# Computed mutations in a nanobody against an antibiotic biosynthesis monooxygenase

The target is an antibiotic biosynthesis monooxygenase from Bacillaceae, and the sequence below may be one domain of it.

Target sequence: MQLQLRLLQANEEKGGELFRSLSKVAKSSREENGCIQYVLHRSLEDEDVYVLYETWTDEEALHNHIQSAHYQTYRSEIEPIVKDRSVYKLEKLGS

The binding site combines one face of a helical region (Leu62, His63, Ile66, Gln67, Tyr71, Gln72, Arg75, Ser76, Glu79) with neighbouring strands (Gln4, Arg6, Arg85, Ser86, Val87, Lys89) and Pro80 in a loop. Ile66 and Tyr71 offer nonpolar and aromatic surface, while Arg6, Arg75, Arg85 and Lys89 make much of the site positively charged.

The binder is a nanobody, a single antibody domain whose three loops, CDR1 to CDR3, make most of the contacts.

Starting nanobody: EVQLVESGGGVVQPGGSLRLSCVASRIDYIIYIMAWYRQTPGNQRDWLATILVNGKEVYADSVKGRFTVSRDNAKNTVYLQMNSLRPEDTALYYCRDRYNDYWGQGTLVTVSS

Here is the predicted structure of the unmutated complex.
């Protein structure tokens, strides 16, 4: 199981545009066979900051996601408008 | 662990051309999405261009028409072809893995008459 949390910060005045691209890719991603969760969050402290929480069945599912048409479209749309993007790859802890 | 290594920087006259290269230190490392950035002293790194896994290219307005990003999957290498160089293009140039967000160490480009 592949868990990751992706942080995205839009350029000034681009938060709405970033939200629209993230909303589209999230809808399509949830329909992928290997997608367990794909949840979009907005920061309560900074309206230009969004967070994706993603869970995928395995590395193959994630690989197929990255190569999908909806992922390619999303990445091309956000590259000129995103100020920062980072990832935390996660392991679920017990207890 | 994985290091991205830029090369091809140097000194060139205005109007000249350079081709930068970026390669991962491990042959089994998959480059999904790679971008080029540049930085002048005292400033943040500026995004220039990104090449996606399907080969689609995205450019900043400041370099559109002058710079071309490309990839050679057989060599696990990404290139930045820079044409019609100007003194304001003088900077430290970085490649960045845009899926895993690793940075390279940078290669210096100086454009002076």
């Amino acid at each position: 199981m592949q868990l990751q949390l992706r942080l995205l910060q839009a350029n000034e005045e681009k938060g709405g545009e970033l939200f629209r691209s993230l909303s589209k890719v999230a809808k399509s991603s949830r329909e992928e066979n290997g997608c367990i969760q794909y949840v979009l969050h907005r920061s309560l402290e900074d309206e230009d900051v969004y967070v994706l929480y993603e869970t995928w069945t395995d590395e193959e599912a994630l690989h197929n996601h990255i190569q999908s048409a909806h992922y390619q479209t999303y990445r091309s749309e956000i590259e000129p408008i995103v100020k920062d993007r980072s990832v935390y790859k996660l392991e679920k802890l017990g207890s | 662990e994985v290091q991205l290594v830029e090369s091809g920087g140097g000194v060139v006259q205005p109007g000249g051309s350079l081709r930068l290269s970026c390669v991962a230190s491990r042959i089994d490392y998959i480059i999904y999405i790679m971008a080029w950035y540049r930085q002048t002293p005292g400033n943040q790194r500026d995004w220039l261009a990104t090449i996606l896994v399907n080969g689609k290219e995205v450019y900043a307005d400041s370099v559109k028409g002058r710079f071309t990003v490309s990839r050679d999957n057989a060599k696990n290498t990404v290139y930045l072809q820079m044409n019609s160089l100007r003194p304001e293009d003088t900077a430290l140039y970085y490649c960045r893995d845009r899926y895993n967000d690793y940075w390279g160490q940078g290669t210096l480009v100086t454009v002076s008459s």

Both chains are numbered sequentially, not by an antibody scheme. All structures and binding outcomes here are computed, not measured. Each candidate is compared with the baseline, the best design so far, and every mutation is in the nanobody.

## 1. Val58Lys

Against the target, the Val58Lys variant is predicted to perform far worse than the baseline, which stays unchanged. Position 58 is in CDR2, where valine packs against target Ser76 and Pro80. The model finds no reliable placement for the lysine. A likely reason is that a long, charged side chain replaces a small nonpolar one.

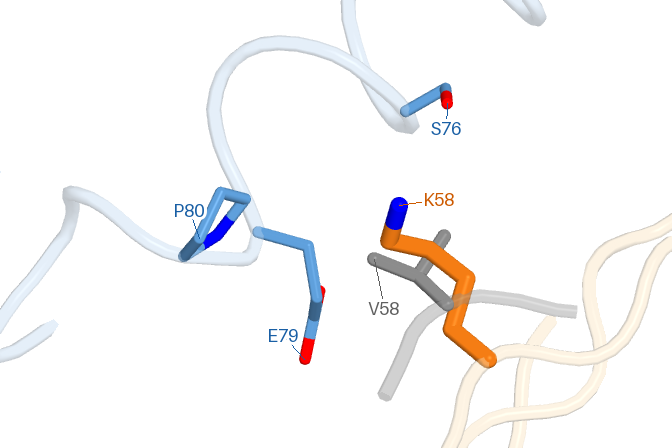
Val58Lys near target residues Ser76, Glu79 and Pro80, with the old side chain in gray, the new one in orange and the target's residues in blue. Dashes in these pictures mark polar contacts in a single prediction; the discussion ignores those that don't recur across predictions.

## 2. Tyr32His

Introducing Tyr32His into the binder is predicted to lower its affinity for the target by a large margin, so the baseline keeps its tyrosine. In CDR1, Tyr32 hydrogen-bonds to target His63 and packs against His63 and Ile66. Histidine is smaller and lacks the tyrosine hydroxyl, which may be why the modelled contact becomes unreliable.

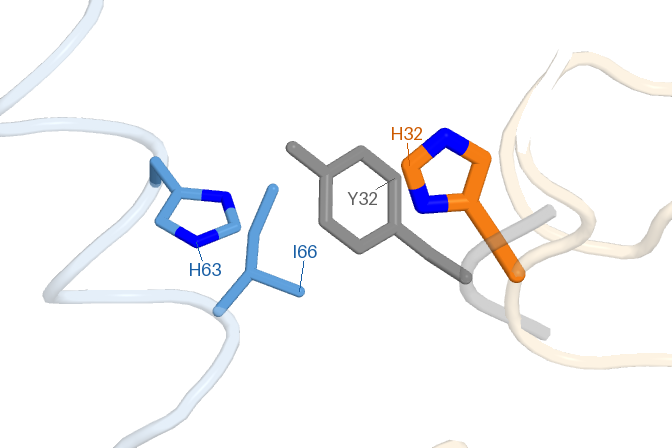
Tyr32His beside target residues His63 and Ile66.

## 3. Tyr32Arg/Thr50Ser/Arg96Ile

As a result of Tyr32Arg/Thr50Ser/Arg96Ile, much of the predicted affinity toward the target is lost, and the baseline stands. In the baseline, Tyr32 contacts target His63 and Ile66, Thr50 in CDR2 hydrogen-bonds to and packs on target Glu79, and Arg96 in CDR3 forms a salt bridge with target Asp84. None of the replacements is placed with confidence. Isoleucine cannot keep the charge pairing of Arg96, but this candidate cannot divide the loss among its three mutations.

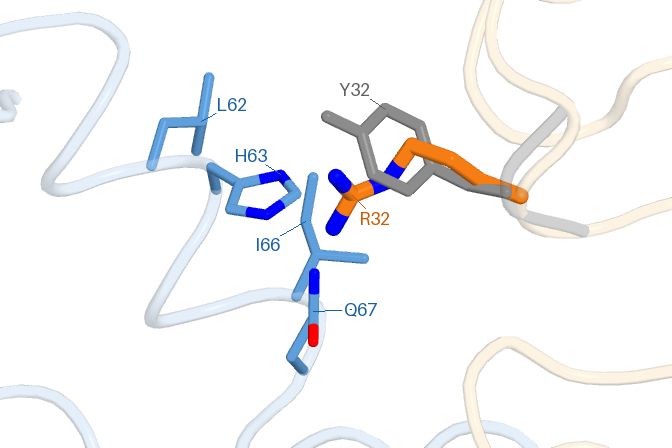
Tyr32Arg laid onto the earlier design's pose, near target residues Leu62, His63, Ile66 and Gln67.

## 4. Ile33His/Tyr99Lys/Asp101Gly

Relative to the baseline, Ile33His/Tyr99Lys/Asp101Gly is predicted to bind far worse and is not carried forward. Ile33, in CDR1, packs on target Tyr71 and Arg75. In CDR3, Tyr99 hydrogen-bonds to target Gln4, makes a backbone hydrogen bond to Arg6 and packs on Ile66, while Asp101 forms a salt bridge with Arg6. The new residues have no dependable modelled position. Adding a positive charge and removing a negative one beside target arginines is a plausible problem, though the separate effects are unknown.

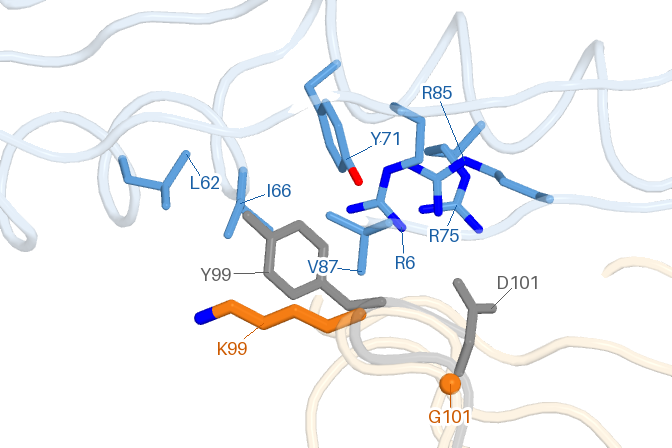
Tyr99Lys and Asp101Gly laid onto the earlier design's pose, near target residues including Arg6, Ile66, Tyr71, Arg75 and Arg85.

## 5. Tyr32Ile/Ile33Gln/Arg98Lys

Applied to this binder, Tyr32Ile/Ile33Gln/Arg98Lys is predicted to be strongly detrimental to binding the target; the baseline is retained. The mutations replace Tyr32 at target His63 and Ile66, Ile33 at Tyr71 and Arg75, and Arg98 in CDR3. Arg98 pairs with target Glu79 and makes backbone hydrogen bonds to Arg75 and Arg85, but its own charge also lies close to Arg75. No new contact can be read with confidence, and the shares of the loss cannot be separated.

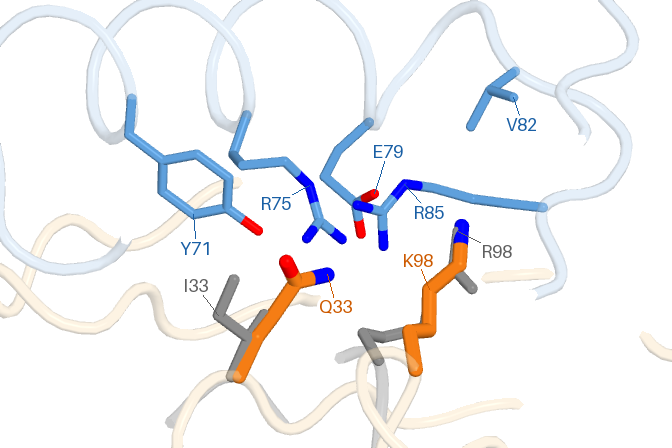
Arg98Lys and Ile33Gln laid onto the earlier design's pose, near target residues Tyr71, Arg75, Glu79, Val82 and Arg85.

## 6. Asp101Tyr

Against the target, the Asp101Tyr variant is predicted to perform worse than the baseline, and Asp101 remains. The aspartate's salt bridge with target Arg6 disappears. Tyr101 instead hydrogen-bonds to target Arg85 and packs on Arg85, Ser86 and Val87. Elsewhere, Leu52 gains packing on Arg75 and Tyr99 gains contact with Arg6, while Arg98 loses its backbone hydrogen bond to Arg85. The added contacts alone would not suggest a decline; losing a negative charge among arginines may outweigh them.

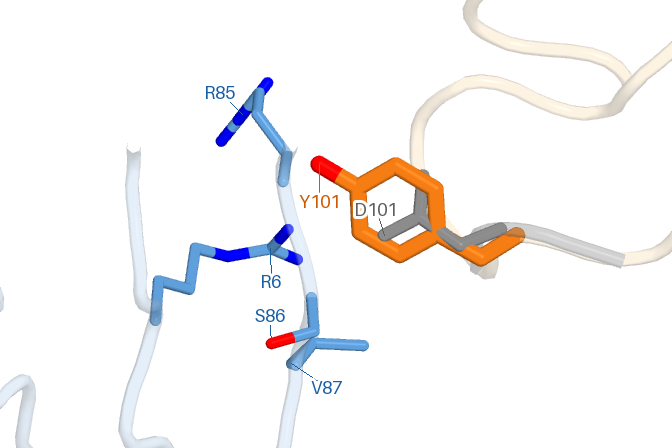
Asp101Tyr near target residues Arg6, Arg85, Ser86 and Val87.

## 7. Leu52Asp

Introducing Leu52Asp into the binder is predicted to lower its affinity for the target greatly, so the leucine stays in the baseline. Leu52 sits in CDR2 and packs on target Gln72 and Ser76. The aspartate has no trustworthy modelled placement. A short, charged side chain probably cannot replace leucine's nonpolar packing.

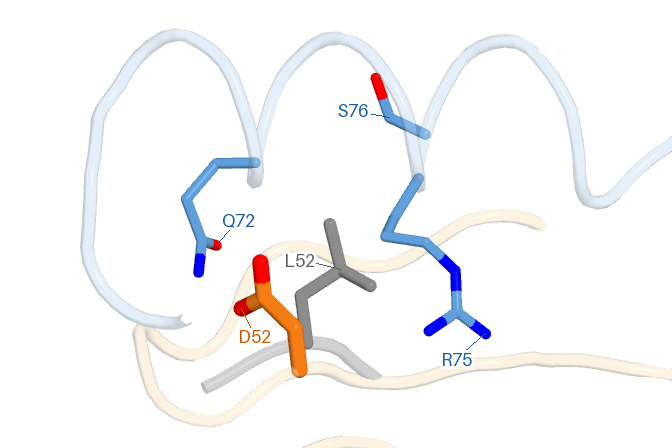
Leu52Asp laid onto the earlier design's pose, near target residues Gln72, Arg75 and Ser76.

## 8. Leu52Val

As a result of Leu52Val, some predicted affinity toward the target is lost, and the baseline does not change. Val52 still packs on target Gln72 but no longer on Ser76. Neighbouring Val53 gains packing on target Gln67, while Asp101 loses its salt bridge with Arg6. Valine is nonpolar but smaller than leucine, which probably explains the reduced packing.

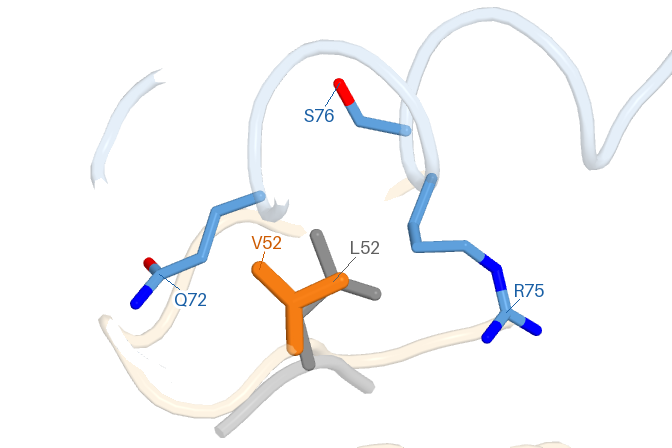
Leu52Val near target residues Gln72, Arg75 and Ser76.

## 9. Tyr32Leu/Lys56Asn/Tyr99Gln

Relative to the baseline, Tyr32Leu/Lys56Asn/Tyr99Gln is predicted to bind far worse, and none of the three mutations is kept. Leu32 still packs on target Ile66 but loses both contacts with His63. In CDR2, Lys56 hydrogen-bonds to and packs on target Ser76, whereas Asn56 has only marginal contact there. Gln99 keeps the backbone hydrogen bond to Arg6 and the packing on Ile66, and exchanges a hydrogen bond to Gln4 for one to Tyr71. The shorter asparagine plausibly reaches less well, but the combined loss cannot be apportioned.

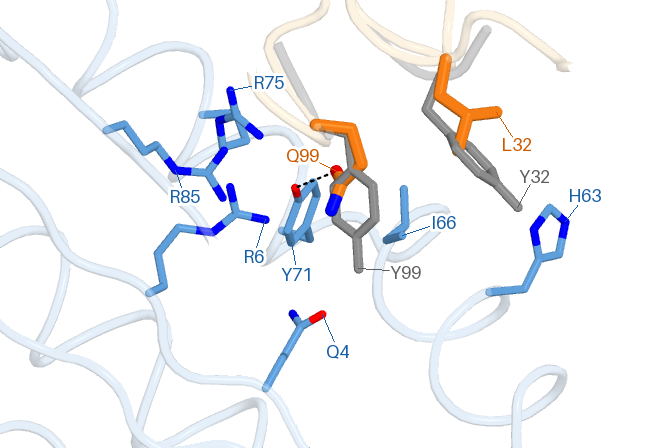
Tyr99Gln and Tyr32Leu near target residues including Gln4, Arg6, His63, Ile66 and Tyr71.

## 10. Tyr32Arg

Applied to this binder, Tyr32Arg is predicted to be severely detrimental to binding the target, and the baseline is unaltered. This tests alone a mutation from candidate 3. The tyrosine's contacts with target His63 and Ile66 are replaced by no confident arrangement. Arginine brings charge and loses the aromatic ring, a likely mismatch with Ile66. On its own, the mutation is enough to cause a large predicted loss.

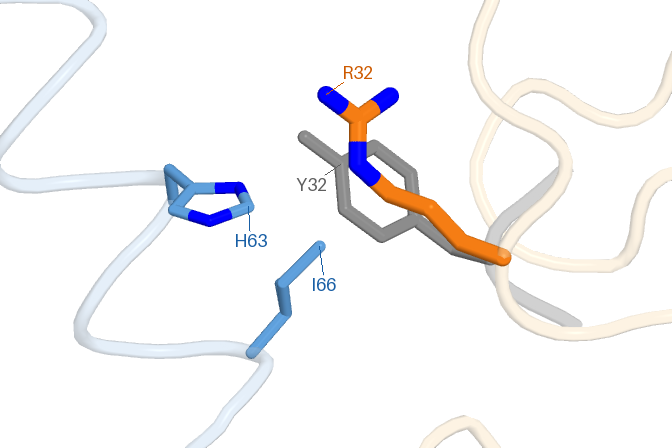
Tyr32Arg beside target residues His63 and Ile66.

## 11. Tyr32Pro/Leu52Lys/Val53Thr

Against the target, the Tyr32Pro/Leu52Lys/Val53Thr variant is predicted to perform far worse than the baseline, which is kept. Tyr32 contacts target His63 and Ile66, Leu52 packs on Gln72 and Ser76, and Val53 in CDR2 has only slight contact with Ile66, Gln67 and Gln72. The replacements cannot be placed reliably. Proline lacks tyrosine's aromatic ring and lysine adds charge where leucine packs, but their individual effects remain unresolved.

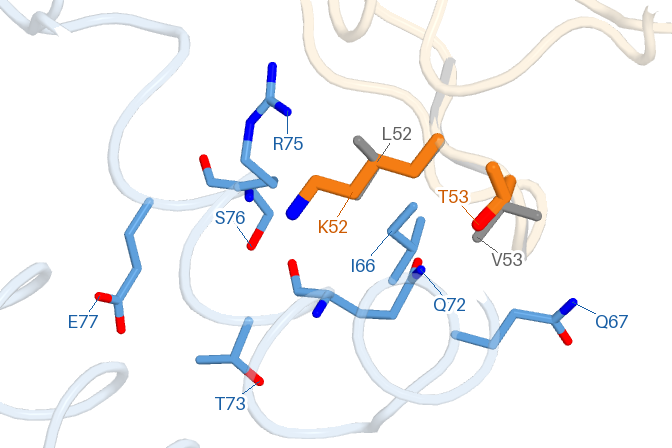
Leu52Lys and Val53Thr laid onto the earlier design's pose, near target residues including Ile66, Gln67, Gln72, Arg75 and Ser76.

## 12. Val58Thr

Introducing Val58Thr into the binder is predicted to lower its affinity for the target by a wide margin, leaving valine in the baseline. Val58 packs on target Ser76 and Pro80; Thr58 has only faint contact with Ser76 and Glu79. Threonine is close to valine in size but more polar, so lost nonpolar packing is a reasonable explanation.

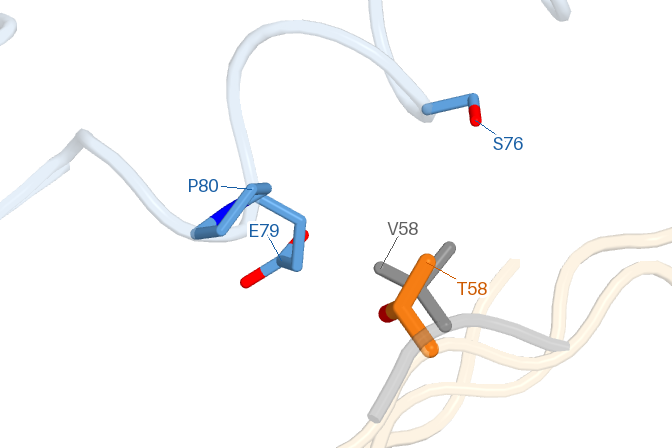
Val58Thr near target residues Ser76, Glu79 and Pro80.

## 13. Ile33Glu

As a result of Ile33Glu, predicted affinity toward the target is gained, and this variant becomes the new baseline. Glu33 keeps the packing on target Tyr71 and Arg75, and adds a hydrogen bond to Tyr71 and salt bridges with Arg75 and Arg85. Leu52 and Val58 also gain packing, on Arg75 and Glu79, although Asp101 loses its salt bridge with Arg6. The predicted benefit probably comes from placing a negative charge near two arginines.

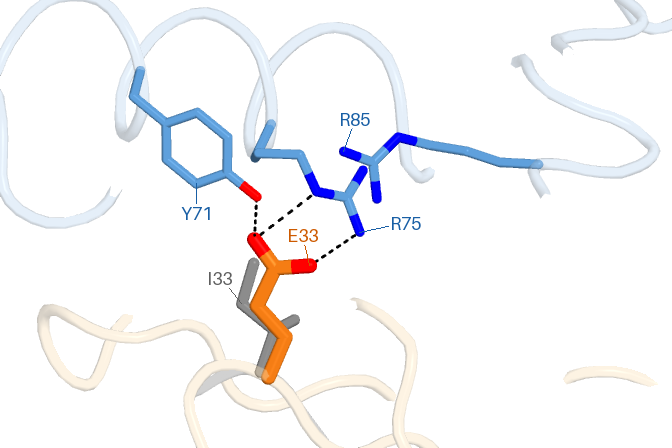
Ile33Glu near target residues Tyr71, Arg75 and Arg85.

## 14. Ile30Lys

Relative to the baseline, Ile30Lys is predicted to bind about the same, so it is not adopted. Position 30 is in CDR1, at the edge of the interface. Both isoleucine and lysine make only marginal contact with target His63, which fits the small effect.

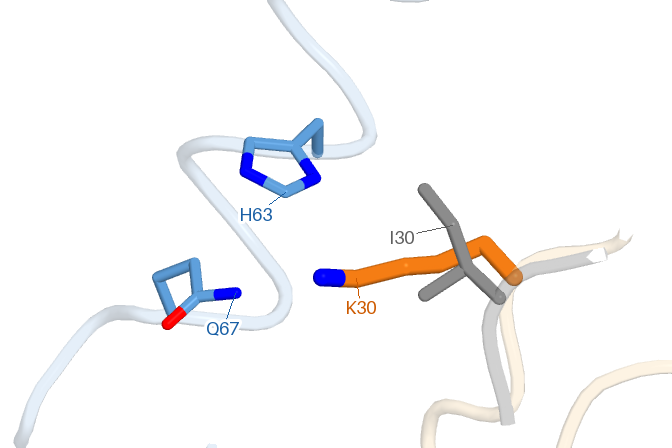
Ile30Lys near target residues His63 and Gln67.

## 15. Asp101Glu

Applied to this binder, Asp101Glu is predicted to be beneficial for binding the target, and it joins Ile33Glu in the new baseline. In the preceding baseline, Asp101 packs only on target Ser86. Glu101 packs on Arg85 and Ser86 and forms a salt bridge with Arg85. There are costs: Val58 loses packing on Glu79, and Arg98 now has its like charge close to Arg85. Glutamate's longer side chain, with the same negative charge, probably reaches the arginine better.

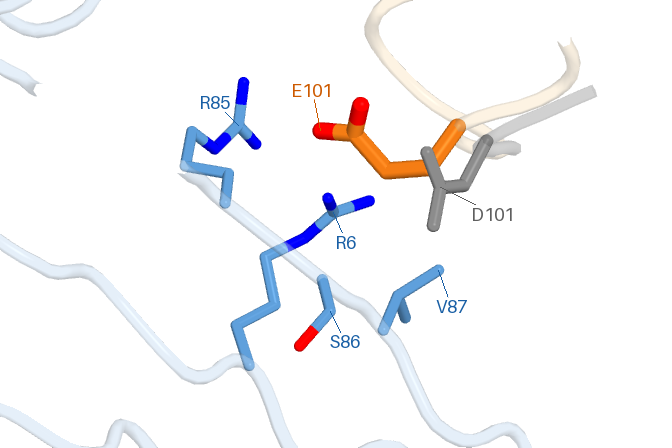
Asp101Glu near target residues Arg6, Arg85, Ser86 and Val87.

## 16. Glu33Ile/Leu52Asp/Val53His

Against the target, the Glu33Ile/Leu52Asp/Val53His variant is predicted to perform far worse than the baseline, which keeps Glu33 and Glu101. The candidate gives up Glu33's salt bridges with target Arg75 and Arg85, Leu52's packing on Gln72, Arg75 and Ser76, and Val53's packing on Ile66, Gln67 and Gln72. No replacement is confidently placed. Leu52Asp was strongly unfavourable alone in the starting design, so it may contribute here, but the others cannot be judged.

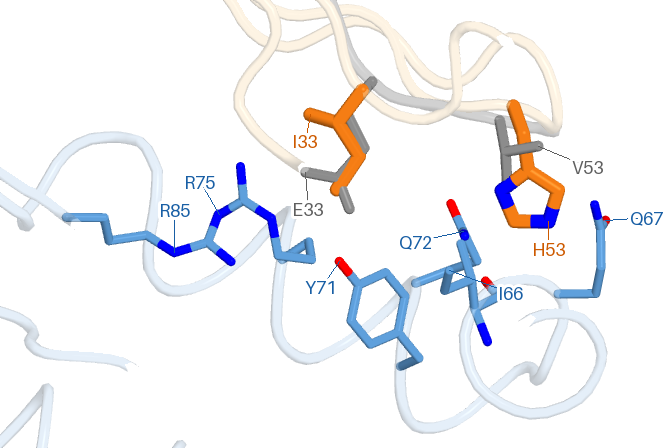
Glu33Ile and Val53His laid onto the earlier design's pose, near target residues including Ile66, Gln67, Tyr71, Arg75 and Arg85.

## 17. Tyr32Leu

Introducing Tyr32Leu into the binder is predicted to lower its affinity for the target, and the baseline retains Tyr32. The tyrosine's hydrogen bond to target His63 and its packing on His63 and Ile66 give way to a leucine with no lasting contact. Leucine is nonpolar but has neither the aromatic ring nor the hydroxyl, so nonpolar character alone is probably insufficient here.

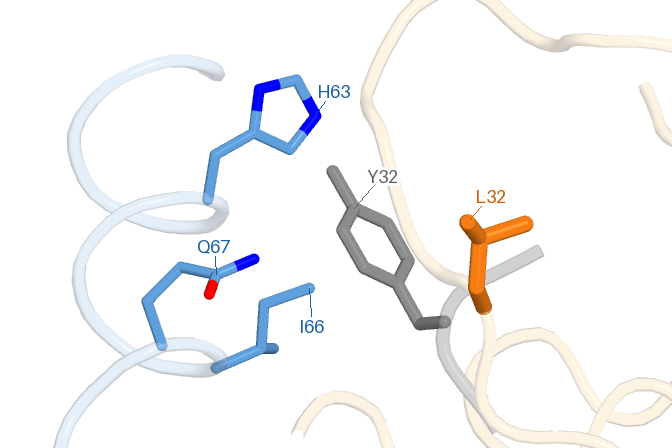
Tyr32Leu near target residues His63, Ile66 and Gln67.

## 18. Glu33Val/Arg98Leu/Tyr99Gly

As a result of Glu33Val/Arg98Leu/Tyr99Gly, predicted affinity toward the target falls sharply, and the baseline is again retained. The mutations remove Glu33's pairing with target Arg75 and Arg85, Arg98's salt bridge with Glu79, and the side chain of Tyr99, which contacts Gln4, Arg6 and Ile66. The model offers no reliable new contacts. Glycine has no side chain with which to replace tyrosine's packing, but the three effects cannot be separated.

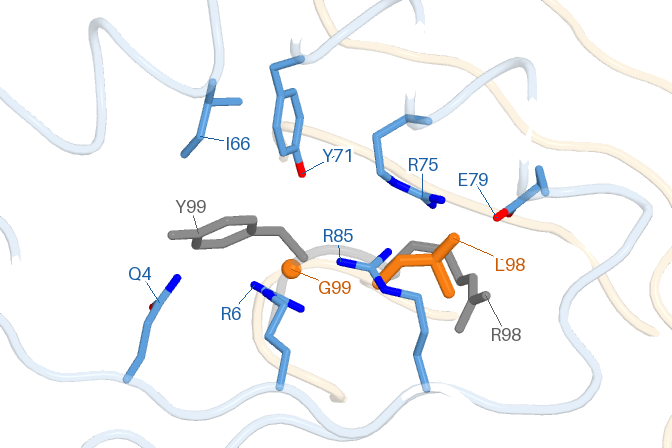
Arg98Leu and Tyr99Gly laid onto the earlier design's pose, near target residues including Gln4, Arg6, Ile66, Arg75 and Glu79.

## 19. Glu33Ile/Val53Ala/Arg98Ser

Relative to the baseline, Glu33Ile/Val53Ala/Arg98Ser is predicted to have the higher affinity, and all three mutations enter the new baseline alongside Glu101. Ile33 retains packing on target Tyr71 and Arg75 but loses the salt bridges of Glu33. Ala53 exchanges packing for a backbone hydrogen bond to Gln72. Ser98 gives up the salt bridge with Glu79 and hydrogen-bonds to Arg75 through both backbone and side chain. Tyr99 gains a hydrogen bond to Arg6, while Arg96 loses its salt bridge with Asp84. Removing Arg98's positive charge from beside Arg75 and Arg85 may help, but no single mutation can be credited.

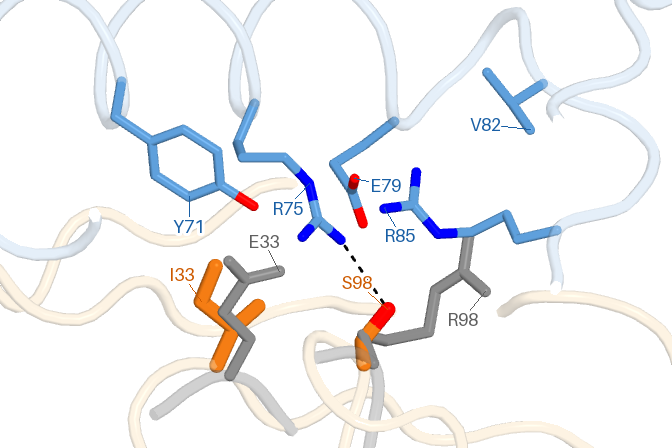
Arg98Ser and Glu33Ile near target residues Tyr71, Arg75, Glu79, Val82 and Arg85.

## The best design

The last candidate is the overall best, and is predicted to bind far more strongly than the starting nanobody. It differs from the start by Val53Ala, Arg98Ser and Asp101Glu; position 33 is isoleucine again.

Final nanobody: EVQLVESGGGVVQPGGSLRLSCVASRIDYIIYIMAWYRQTPGNQRDWLATILANGKEVYADSVKGRFTVSRDNAKNTVYLQMNSLRPEDTALYYCRDSYNEYWGQGTLVTVSS

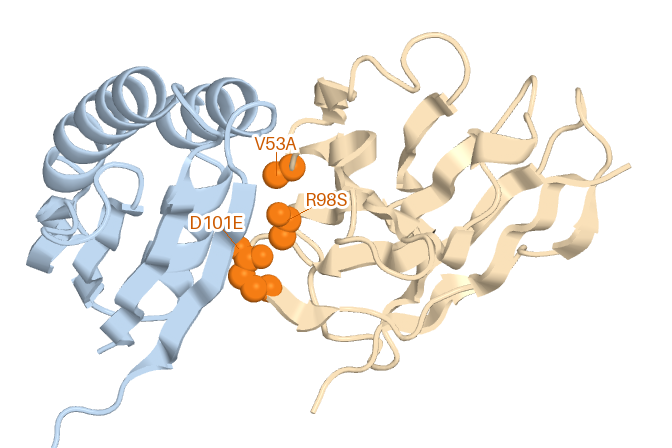
The whole final complex, with the target in pale blue, the binder in pale orange and the side chains that differ from the start as orange spheres.

## What this target wants from a binder

The predictions favor a tyrosine at position 32, against target His63 and Ile66: histidine, arginine and leucine are each predicted to do worse alone. They favor leucine at 52, where valine ranks worse and aspartate much worse, and valine at 58, where lysine and threonine both rank far worse. These two CDR2 positions call for nonpolar side chains of the right size, facing Gln72, Ser76 and the area around Glu79 and Pro80.

At position 101, the predictions favor a negative charge, which suits the arginine-rich strands. Glutamate improves on aspartate, and tyrosine falls below it, though these two tests used different baselines. Position 33 is more flexible: glutamate is predicted to help alone in the starting design, yet isoleucine returns within the best combination.

Ser98 and Ala53 belong to that combination, so their separate value is unproven. Tyr99 spans Arg6, Ile66 and Tyr71 in the final model and is worth preserving, but its replacements were tried only alongside other mutations. The same caution applies to Lys56, near Ser76. Position 30 appears to matter little, at least for lysine.

The main things the predictions advise avoiding are charge at positions 52 and 58, loss of the tyrosine at 32, and loss of the acidic side chain at 101. Extra positive charge near Arg75 and Arg85 also looks risky, though no candidate tests that alone.